The target is a YmaF family protein from Bacillota, or possibly one domain of it, and the binder is an antibody Fv.

Target sequence: MYTKVKSDPAHNHGSVTHTSCEQGHVHQCLDVTGPAVPTSGGSHSHHSEGWVLYEDGHSHYYKAISGPALPINNNYHVHNWDFYTTMDAGHRHRISGPDMPAYGV

Starting Fv: VH: EVQLVESGGGLVQPGGSLRLSCAASGFTFSNSFIHWVRQAPGKGLEWVASIYPKYGFTSYADSVKGRFTISADTSKNTAYLQMNSLRAEDTAVYYCAREDFDQLLGIFPNALDYWGQGTLVTVSS VL: DIQMTQSPSSLSASVGDRVTITCRASQSVSRNHFAWYQQKPGKAPKLLIYSASNLQSGVPSRFSGSRSGTDFTLTISSLQPEDFATYYCQQYLRFSVFTFGQGTKVELK

Predicted starting complex, target first:
Amino acid sequence: MYTKVKSDPAHNHGSVTHTSCEQGHVHQCLDVTGPAVPTSGGSHSHHSEGWVLYEDGHSHYYKAISGPALPINNNYHVHNWDFYTTMDAGHRHRISGPDMPAYGV
Amino acid sequence: EVQLVESGGGLVQPGGSLRLSCAASGFTFSNSFIHWVRQAPGKGLEWVASIYPKYGFTSYADSVKGRFTISADTSKNTAYLQMNSLRAEDTAVYYCAREDFDQLLGIFPNALDYWGQGTLVTVSS
Amino acid sequence: DIQMTQSPSSLSASVGDRVTITCRASQSVSRNHFAWYQQKPGKAPKLLIYSASNLQSGVPSRFSGSRSGTDFTLTISSLQPEDFATYYCQQYLRFSVFTFGQGTKVELK
């Protein structure tokens, strides 16, 4: 089976994480990123948009793009995220850190 | 004072190439989405492309994919639109616009809040 | 095939009239994915309304926006001389990808 080099966005990343603690609570965040988009310098990035899980009677929305691919072992890589959710119920939450590894570069 | 200034428009023959520039000031260029939107004479607005300059993250309208390339030089606070294989239907005023977006502040109303005054591209034999 | 249909394509009105412009999305669209722009001849578009109903800073309160299902409405409660222009709706399709309606020209009767 033959695959096309680099012009074919063949993967995305999962994430299971939680927000920063604000006003005494966190929200769980389960996410699957959009497909890989080539960036300058020969790397790629992903976008993500969605809702955190409800907690304390409310939720928050987010829209963000990742940093570039960070290689790890055996042709796996991660992307770092750093962003805030919308302001809802008088506050917002930060989400930061790596997503789950994906195969390929 | 946010400003966007387009340049590089002109007359070009079909099949030709042209590069537009969008010089930006008054905001953090690398962390904002920059868009090109065009308007054919007497017609409506058509979204063309976008870039997030810090990473070079790009998107394109189907009508220009494979022919146009958006890019950015963060050291010059300038976005570019390289237009190749130009066709008569690419004749338009090309606007540069900023998307109101800041993921570190959680701000993304999904709208273009500042626009340049446009540069005219004419594709004619 | 994603498109928005603005209606009417043009209208004539007098100063003081209530003007209503409608944009119908071909697909279900969240209110925070919708905006309105004003464009005067020879000028760049100007953002009026974001997230379907929120006024952009500096936009007069006579402008308002609303949503009902796939129908989005721009209303000018009392038309002023400076409001004669072409109005465009905008839909957010996917991550930083937009599309515009065909436009509605508002002319002096």

The site is mostly strand, including the target's His47 to Trp51, Tyr61 to Ile65 and Asp82 to Tyr84, with adjoining loops that carry Tyr54, Thr86, Asp88 and Arg92. Antibody residues are numbered sequentially along each chain and labelled heavy-chain or light-chain; unlabelled residues are the target's. All structures and effects here come from a structural model, so treat them as likely but unverified predictions. Each variant is compared with the baseline, the best design so far, which begins as the starting Fv.

With heavy-chain Gln103Pro and Phe108Gly, both in CDR-H3, predicted affinity falls sharply. The model cannot place this variant reliably, so only the old contacts can guide us. The glutamine lies against Ala64 and Phe83, hydrogen-bonds to the backbone of Ile65 and Asp82, and pairs its own backbone with Tyr84. The phenylalanine covers Tyr61, Tyr62, Lys63 and Thr86. Proline cannot donate hydrogen bonds and glycine has no side chain to pack, so either could be responsible.

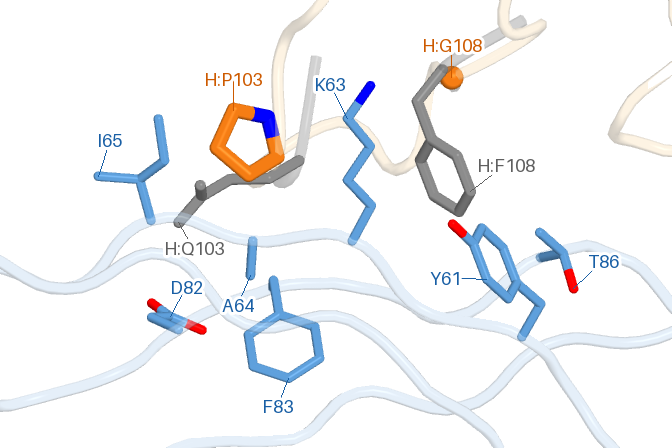
Heavy-chain Gln103Pro and Phe108Gly near Tyr61, Lys63, Ile65 and Asp82, with old side chains gray, new ones orange and target residues blue. Only one of the repeated predictions is pictured each time, with dashes for its possible hydrogen bonds; the text goes by what most predictions agree on, which may be fewer bonds.

Light-chain Tyr92Leu, in CDR-L3, leaves predicted affinity about level. The tyrosine hydrogen-bonds to Glu49 and rests against it and Lys63, whereas leucine only grazes Lys63. The salt bridge from heavy-chain Glu99 to Lys63 also goes. New heavy-chain contacts with Ser40, Ile65 and Ser66 may offset these losses. The tyrosine stays.

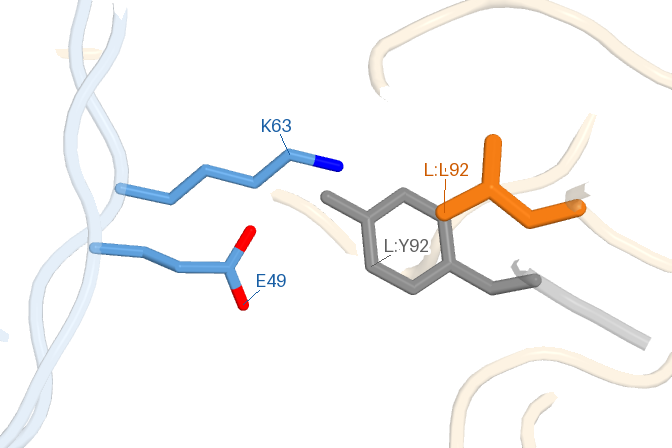
Light-chain Tyr92Leu beside Glu49 and Lys63.

Predicted affinity falls with heavy-chain Leu105Trp in CDR-H3. Both residues bond to Arg92 through their backbone, and light-chain Asn32 even gains contact with Trp51, so the contacts don't explain the drop. The bulky indole finds no packing partner on the target, and leucine is kept.

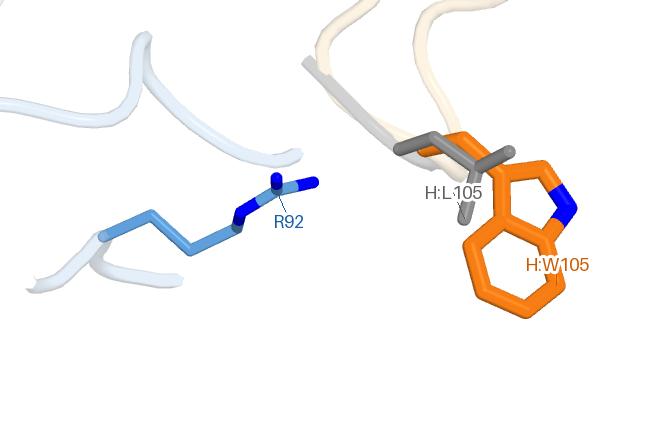
Heavy-chain Leu105Trp beside Arg92.

Combining heavy-chain Tyr55Asn and Leu104Tyr with light-chain His33Ile makes predicted affinity rise. In CDR-H2, heavy-chain position 55 gives up contact with Thr39, Ile65, Gly67 and Pro68 and a backbone bond with Ser40, and the smaller asparagine hydrogen-bonds to Ser45. Heavy-chain Tyr104 sits against Asp82, as the leucine did. In CDR-L1, the histidine only brushed Glu49 and Tyr61, while isoleucine settles against Tyr61, a natural partner for a nonpolar side chain. Light-chain Arg31 also gains contact with Trp51. Better packing on these aromatics may help, but no single mutation can be credited. All three enter the baseline.

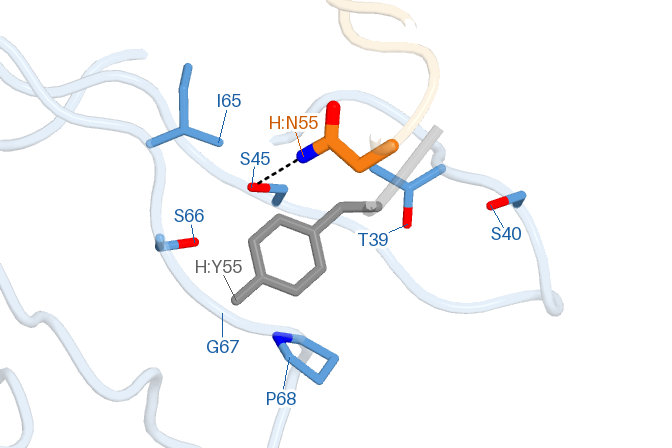
Heavy-chain Tyr55Asn among Thr39, Ser40, Ser45, Ile65 and Pro68.

Heavy-chain Asn55His makes little difference to predicted affinity. Histidine trades the Ser45 hydrogen bond for one to the backbone of Ser66, and lies along Ile65, Ser66 and Gly67. This edge of the site apparently offers comparable options to either polar side chain. Asparagine remains.

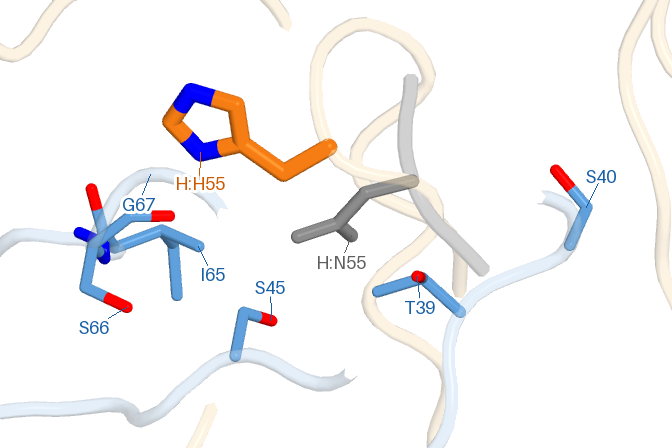
Heavy-chain Asn55His near Ser45, Ile65, Ser66 and Gly67.

Next door, heavy-chain Gly56Lys leaves predicted affinity essentially unchanged. Neither residue makes lasting contact with the target, so the added charge probably just faces solvent. It is not carried forward.

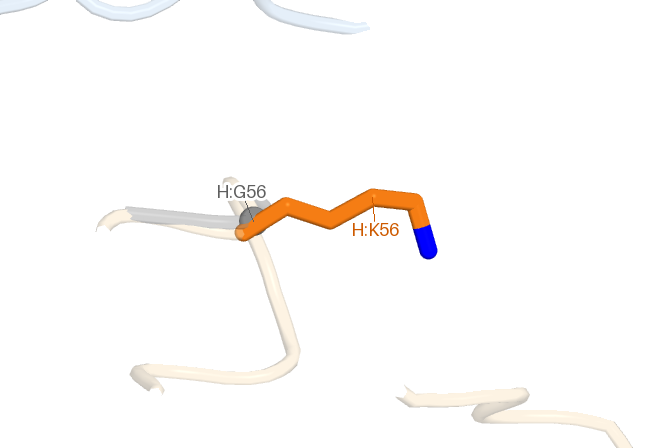
Heavy-chain Gly56Lys, with the old binder laid onto the new pose and no target residue close enough to draw.

For light-chain Arg31Met in CDR-L1, predicted affinity falls steeply, and no dependable binding mode emerges. The baseline arginine lies against Trp51, with Glu49 and Asp88 nearby. Methionine is also long and flexible, but it lacks the flat, positive guanidinium group that can stack on an indole and attract carboxylates. Since this is a lone mutation, the position clearly matters in the model, probably because of that group. Arginine stays.

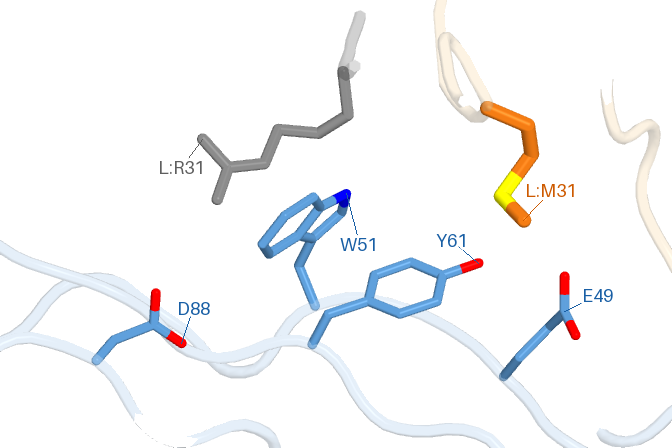
Light-chain Arg31Met laid onto the earlier design's pose, near Glu49, Trp51, Tyr61 and Asp88.

Heavy-chain Glu99Gln and Phe108Thr together with light-chain Tyr92Lys bring a large fall in predicted affinity. The complex is too uncertain to read, but all three original residues touch Lys63: the glutamate by a salt bridge, the phenylalanine by packing, and the tyrosine by a hydrogen bond, alongside its bond to Glu49. Removing a negative charge, shrinking a ring and adding a positive charge around one lysine plausibly add up to a poor environment for it. The set is dropped.

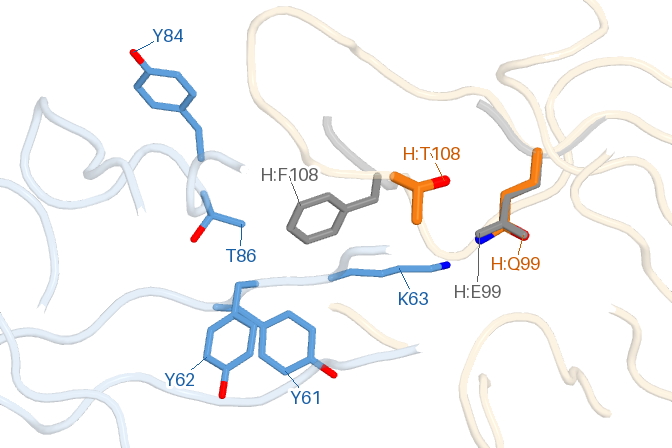
Heavy-chain Phe108Thr and Glu99Gln laid onto the earlier design's pose, near Tyr61, Lys63, Tyr84 and Thr86.

When heavy-chain Tyr104Glu and Gly106Leu are combined with light-chain Arg31Trp, predicted affinity falls a long way, leaving no trustworthy pose. Glutamate would put a negative charge where the tyrosine meets Asp82. Leucine adds bulk where the glycine skims Tyr84, Thr85 and Arg92. Tryptophan removes the arginine lying on Trp51, which methionine already failed to replace. That loss might suffice, though the effects can't be separated, and the baseline stands.

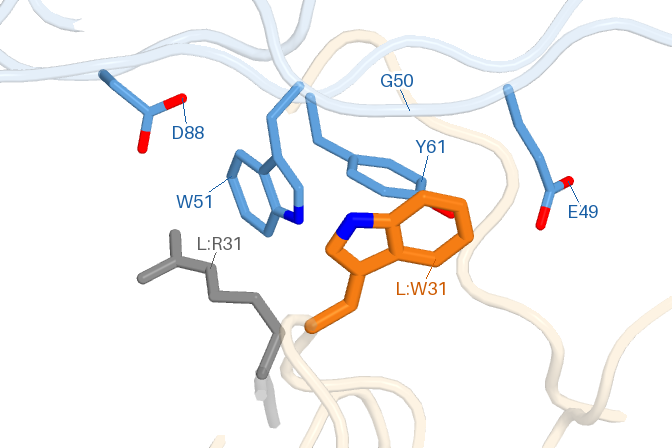
Light-chain Arg31Trp laid onto the earlier design's pose, near Glu49, Trp51, Tyr61 and Asp88.

With heavy-chain Asn110Phe in CDR-H3, predicted affinity rises. The asparagine hydrogen-bonds to Lys63, while phenylalanine packs against Tyr61, Lys63 and Thr86. Heavy-chain Phe108 leaves Tyr61 and Tyr62 and picks up Tyr84, and heavy-chain Asn55 gains contact with His47. A tyrosine ring, a threonine methyl and the hydrocarbon stem of a lysine make a fairly nonpolar patch, and covering it seems to be worth more than the lost hydrogen bond. This variant becomes the baseline.

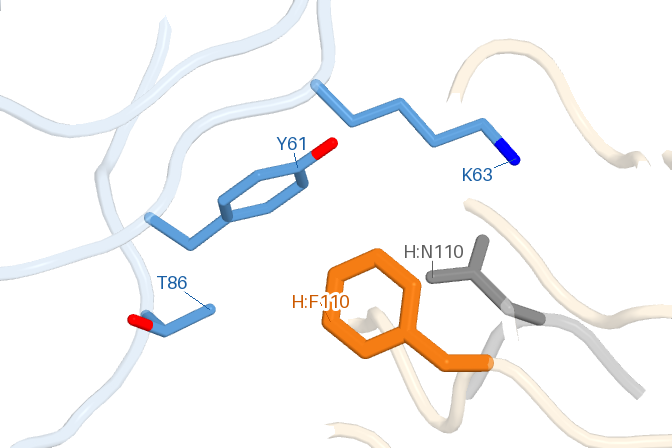
Heavy-chain Asn110Phe beside Tyr61, Lys63 and Thr86.

Light-chain Ser30Arg, in CDR-L1, holds predicted affinity roughly steady. The serine's backbone hydrogen-bonds to Trp51, whereas arginine reaches Tyr54, bonding to it and lying against it. This looks like an even trade at the rim of the site, and serine is retained.

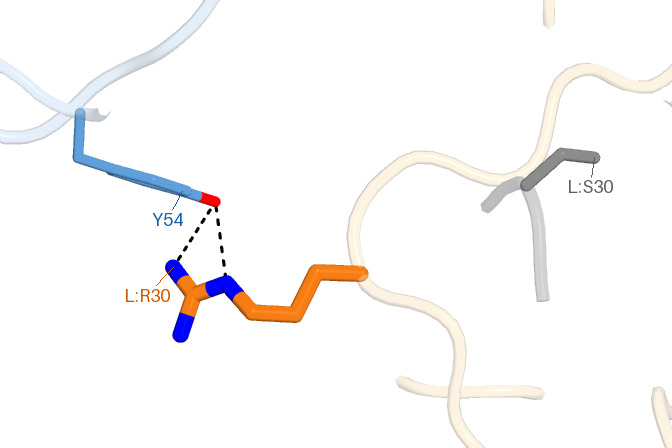
Light-chain Ser30Arg near Tyr54, with the old binder laid onto the new pose.

Predicted affinity falls heavily when heavy-chain Tyr104Leu joins light-chain Tyr92Val and Arg94Asn. The model finds no convincing fit. Leucine is the starting residue at heavy-chain 104, where it also touched Asp82, so I would suspect the CDR-L3 pair first. Valine cannot make the tyrosine's hydrogen bonds to Glu49 and Lys63. Asparagine is neutral and much shorter than the arginine, which lies along Glu49 and bonds to the backbone of Val32 and Glu49. None of these is kept.

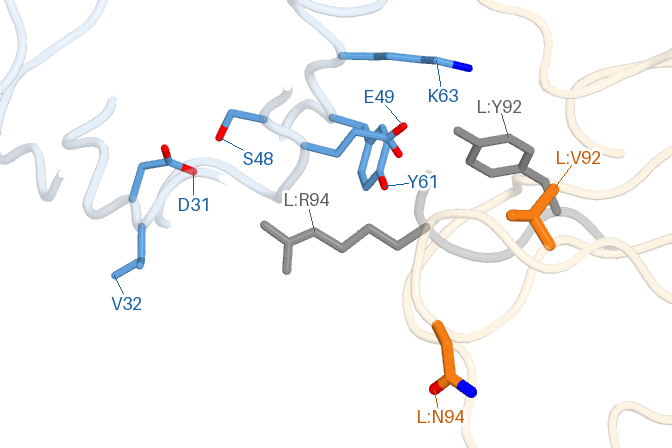
Light-chain Arg94Asn and Tyr92Val laid onto the earlier design's pose, near Asp31, Val32, Glu49 and Lys63.

Pairing heavy-chain Tyr52Arg with light-chain Tyr92Thr also makes predicted affinity fall sharply, with no reliable structure. The CDR-H2 tyrosine rests on His47 and Ile65, a surface that probably suits a ring better than a charge. Threonine is likely too short to reach Glu49 and Lys63. Leucine was tolerated at light-chain 92 in the starting design, which points toward the arginine without isolating it. Both tyrosines stay.

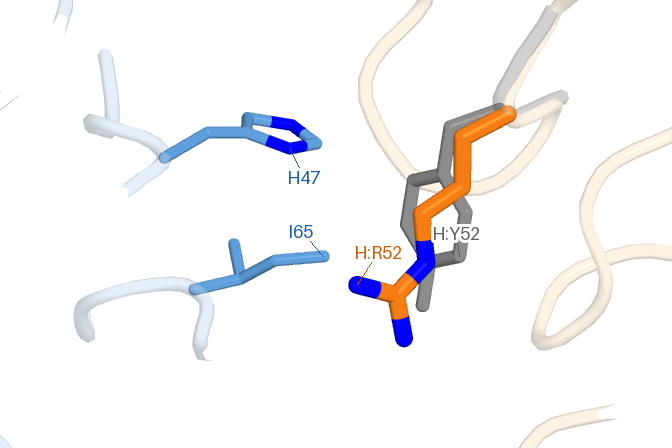
Heavy-chain Tyr52Arg laid onto the earlier design's pose, beside His47 and Ile65.

Light-chain Ser30Phe, Arg94His and Phe95His together produce a large fall in predicted affinity. Here the antibody shifts on the target. Light-chain Phe30 packs against Trp51 in place of the serine's backbone bond. Light-chain His94 loses the arginine's bonds to Val32 and Glu49 and only brushes Glu49 and Tyr61. Light-chain His95 keeps the backbone bond to Glu49 but loses the phenylalanine's packing along His47, Ser48 and Glu49. Heavy-chain Tyr52 and Asn55 also let go of His47. A looser CDR-L3 may therefore unsettle the heavy chain too. The baseline is unchanged.

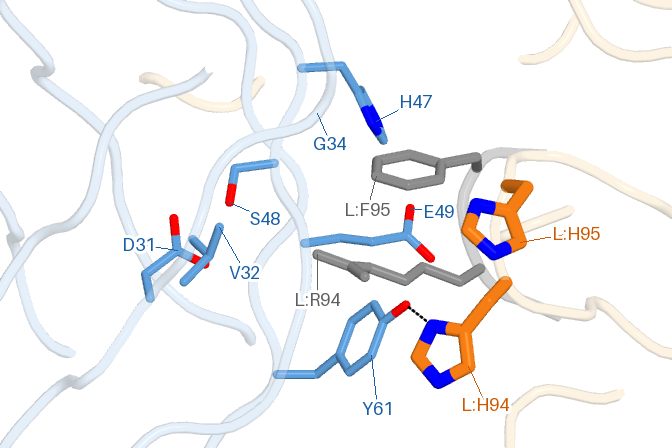
Light-chain Phe95His and Arg94His near Val32, His47, Ser48, Glu49 and Tyr61.

With heavy-chain Phe108Tyr plus light-chain Tyr92His and Phe95Trp, predicted affinity hardly moves. Heavy-chain Tyr108 still packs against Lys63 and Thr86 and now hydrogen-bonds to the backbone of Lys63 and Tyr84. Light-chain His92 keeps a bond to Lys63 but loses Glu49, while light-chain Trp95 preserves the phenylalanine's contacts and extends to Gly34. Elsewhere, light-chain Ser30 gains packing on Trp51, light-chain Ile33 leaves Tyr61, and light-chain Arg94 releases Val32. Each swap keeps a ring, and the gains and losses seem to cancel. The set is not adopted.

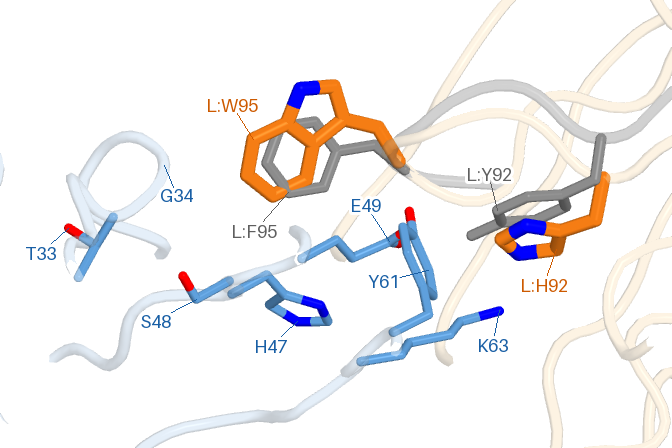
Light-chain Phe95Trp and Tyr92His near Gly34, His47, Glu49 and Lys63.

Heavy-chain Leu105Gly with light-chain Phe95Trp makes predicted affinity fall drastically, and the model cannot settle on a complex. The same tryptophan just fitted along His47 to Glu49, though with different companions, so glycine is the likelier cause. The leucine contacts Arg92 only through its backbone, but its side chain may help shape CDR-H3, which glycine would make floppier. That would also fit the earlier drop with tryptophan at heavy-chain 105. Neither mutation is kept.

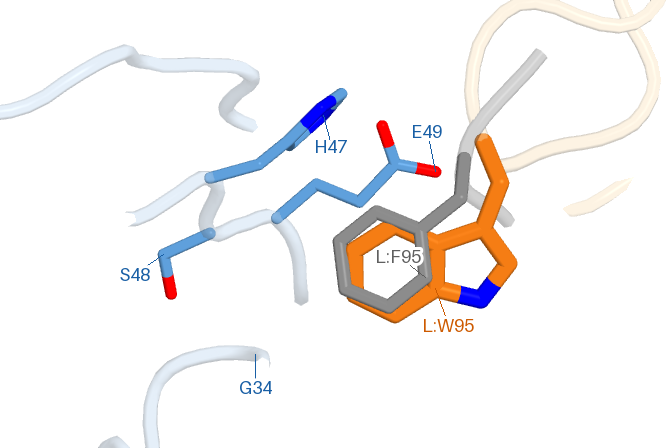
Light-chain Phe95Trp beside Gly34, His47, Ser48 and Glu49.

For heavy-chain Lys54Gly in CDR-H2 and Ile107Asp in CDR-H3, predicted affinity rises. Neither position holds a persistent contact with the target before or after, and heavy-chain Phe108 actually loses its packing with Tyr84, so the contacts don't account for the gain. Altered loop preferences or a more negative charge near basic residues such as Arg92 are possibilities only. Both mutations join the baseline.

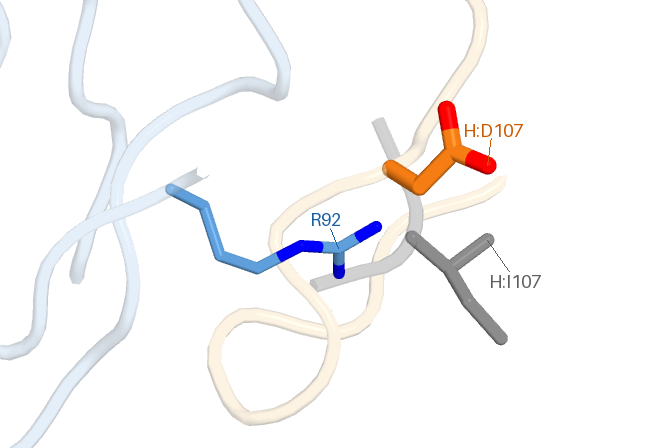
Heavy-chain Ile107Asp near Arg92.

Heavy-chain Gln103Tyr with light-chain Phe95Ser gives a steep fall in predicted affinity. The tyrosine packs against Ala64, Ile65 and Phe83 and keeps the backbone pairing with Tyr84, but loses the glutamine's bonds to the backbone of Ile65 and Asp82. Serine keeps its backbone bond to Glu49 while giving up the ring's packing from Gly34 and His47 to Glu49. Light-chain Tyr92 also leaves Tyr61, and light-chain Arg94 loses Asp31 and Val32, although heavy-chain Phe101 gains Ala64. Backbone bonds alone apparently cannot make up for these side chains, and both mutations are discarded.

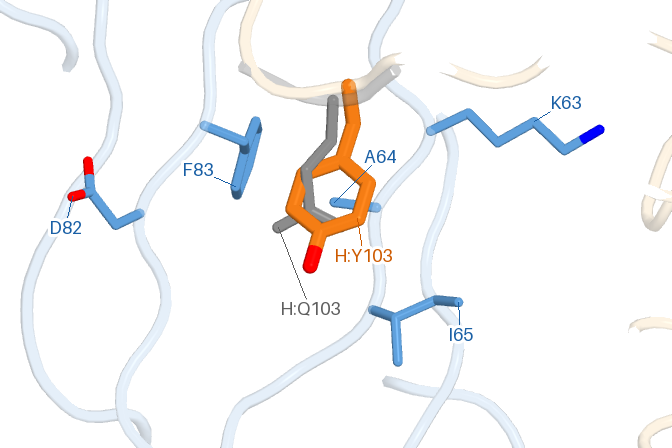
Heavy-chain Gln103Tyr near Lys63, Ala64, Ile65, Asp82 and Phe83.

The best design overall carries heavy-chain Lys54Gly, Tyr55Asn, Leu104Tyr, Ile107Asp and Asn110Phe, plus light-chain His33Ile. Its predicted affinity is far above that of the starting Fv, and its interface is modelled with confidence.

Final Fv: VH: EVQLVESGGGLVQPGGSLRLSCAASGFTFSNSFIHWVRQAPGKGLEWVASIYPGNGFTSYADSVKGRFTISADTSKNTAYLQMNSLRAEDTAVYYCAREDFDQYLGDFPFALDYWGQGTLVTVSS VL: DIQMTQSPSSLSASVGDRVTITCRASQSVSRNIFAWYQQKPGKAPKLLIYSASNLQSGVPSRFSGSRSGTDFTLTISSLQPEDFATYYCQQYLRFSVFTFGQGTKVELK

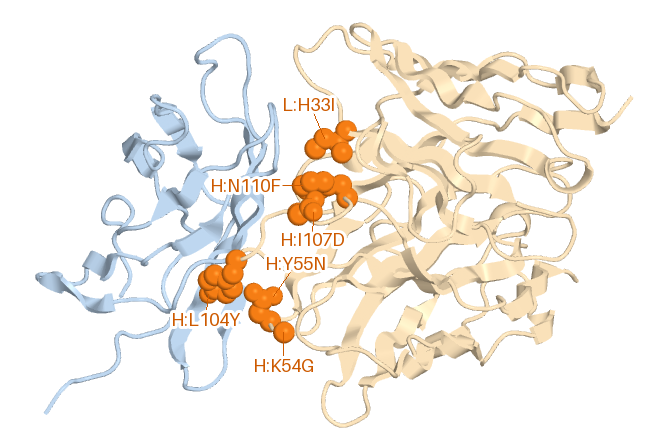
The whole final complex, with the target pale blue, the binder pale orange and side chains that differ from the start as orange spheres.

For this target, the predictions favor surrounding Lys63 with rings and polar partners. Heavy-chain Phe33, Phe101, Phe108 and Phe110 pack against it, heavy-chain Glu99 supplies a salt bridge, and light-chain Tyr92 and Ser96 add hydrogen bonds. The clearest single-mutation lessons are an aromatic at heavy-chain 110, covering Tyr61 and Thr86, and arginine at light-chain 31, which in the final model lies on Trp51 and Tyr54 and pairs with Asp88. Nonpolar light-chain Ile33 sits nearby on Trp51 and Tyr61.

On weaker evidence from combined mutations, they favor an amide at heavy-chain 103 to bond with the target's backbone, arginine at light-chain 94 for Asp31 and Glu49, a large aromatic at light-chain 95 along His47 to Glu49, and a ring at heavy-chain 52 against His47 and Ile65. Heavy-chain 55 and 56 and light-chain 30 allow some variation. Avoid removing the charge at light-chain 31, shrinking the rings at heavy-chain 108 or light-chain 95, or replacing heavy-chain Leu105 with something much larger or smaller.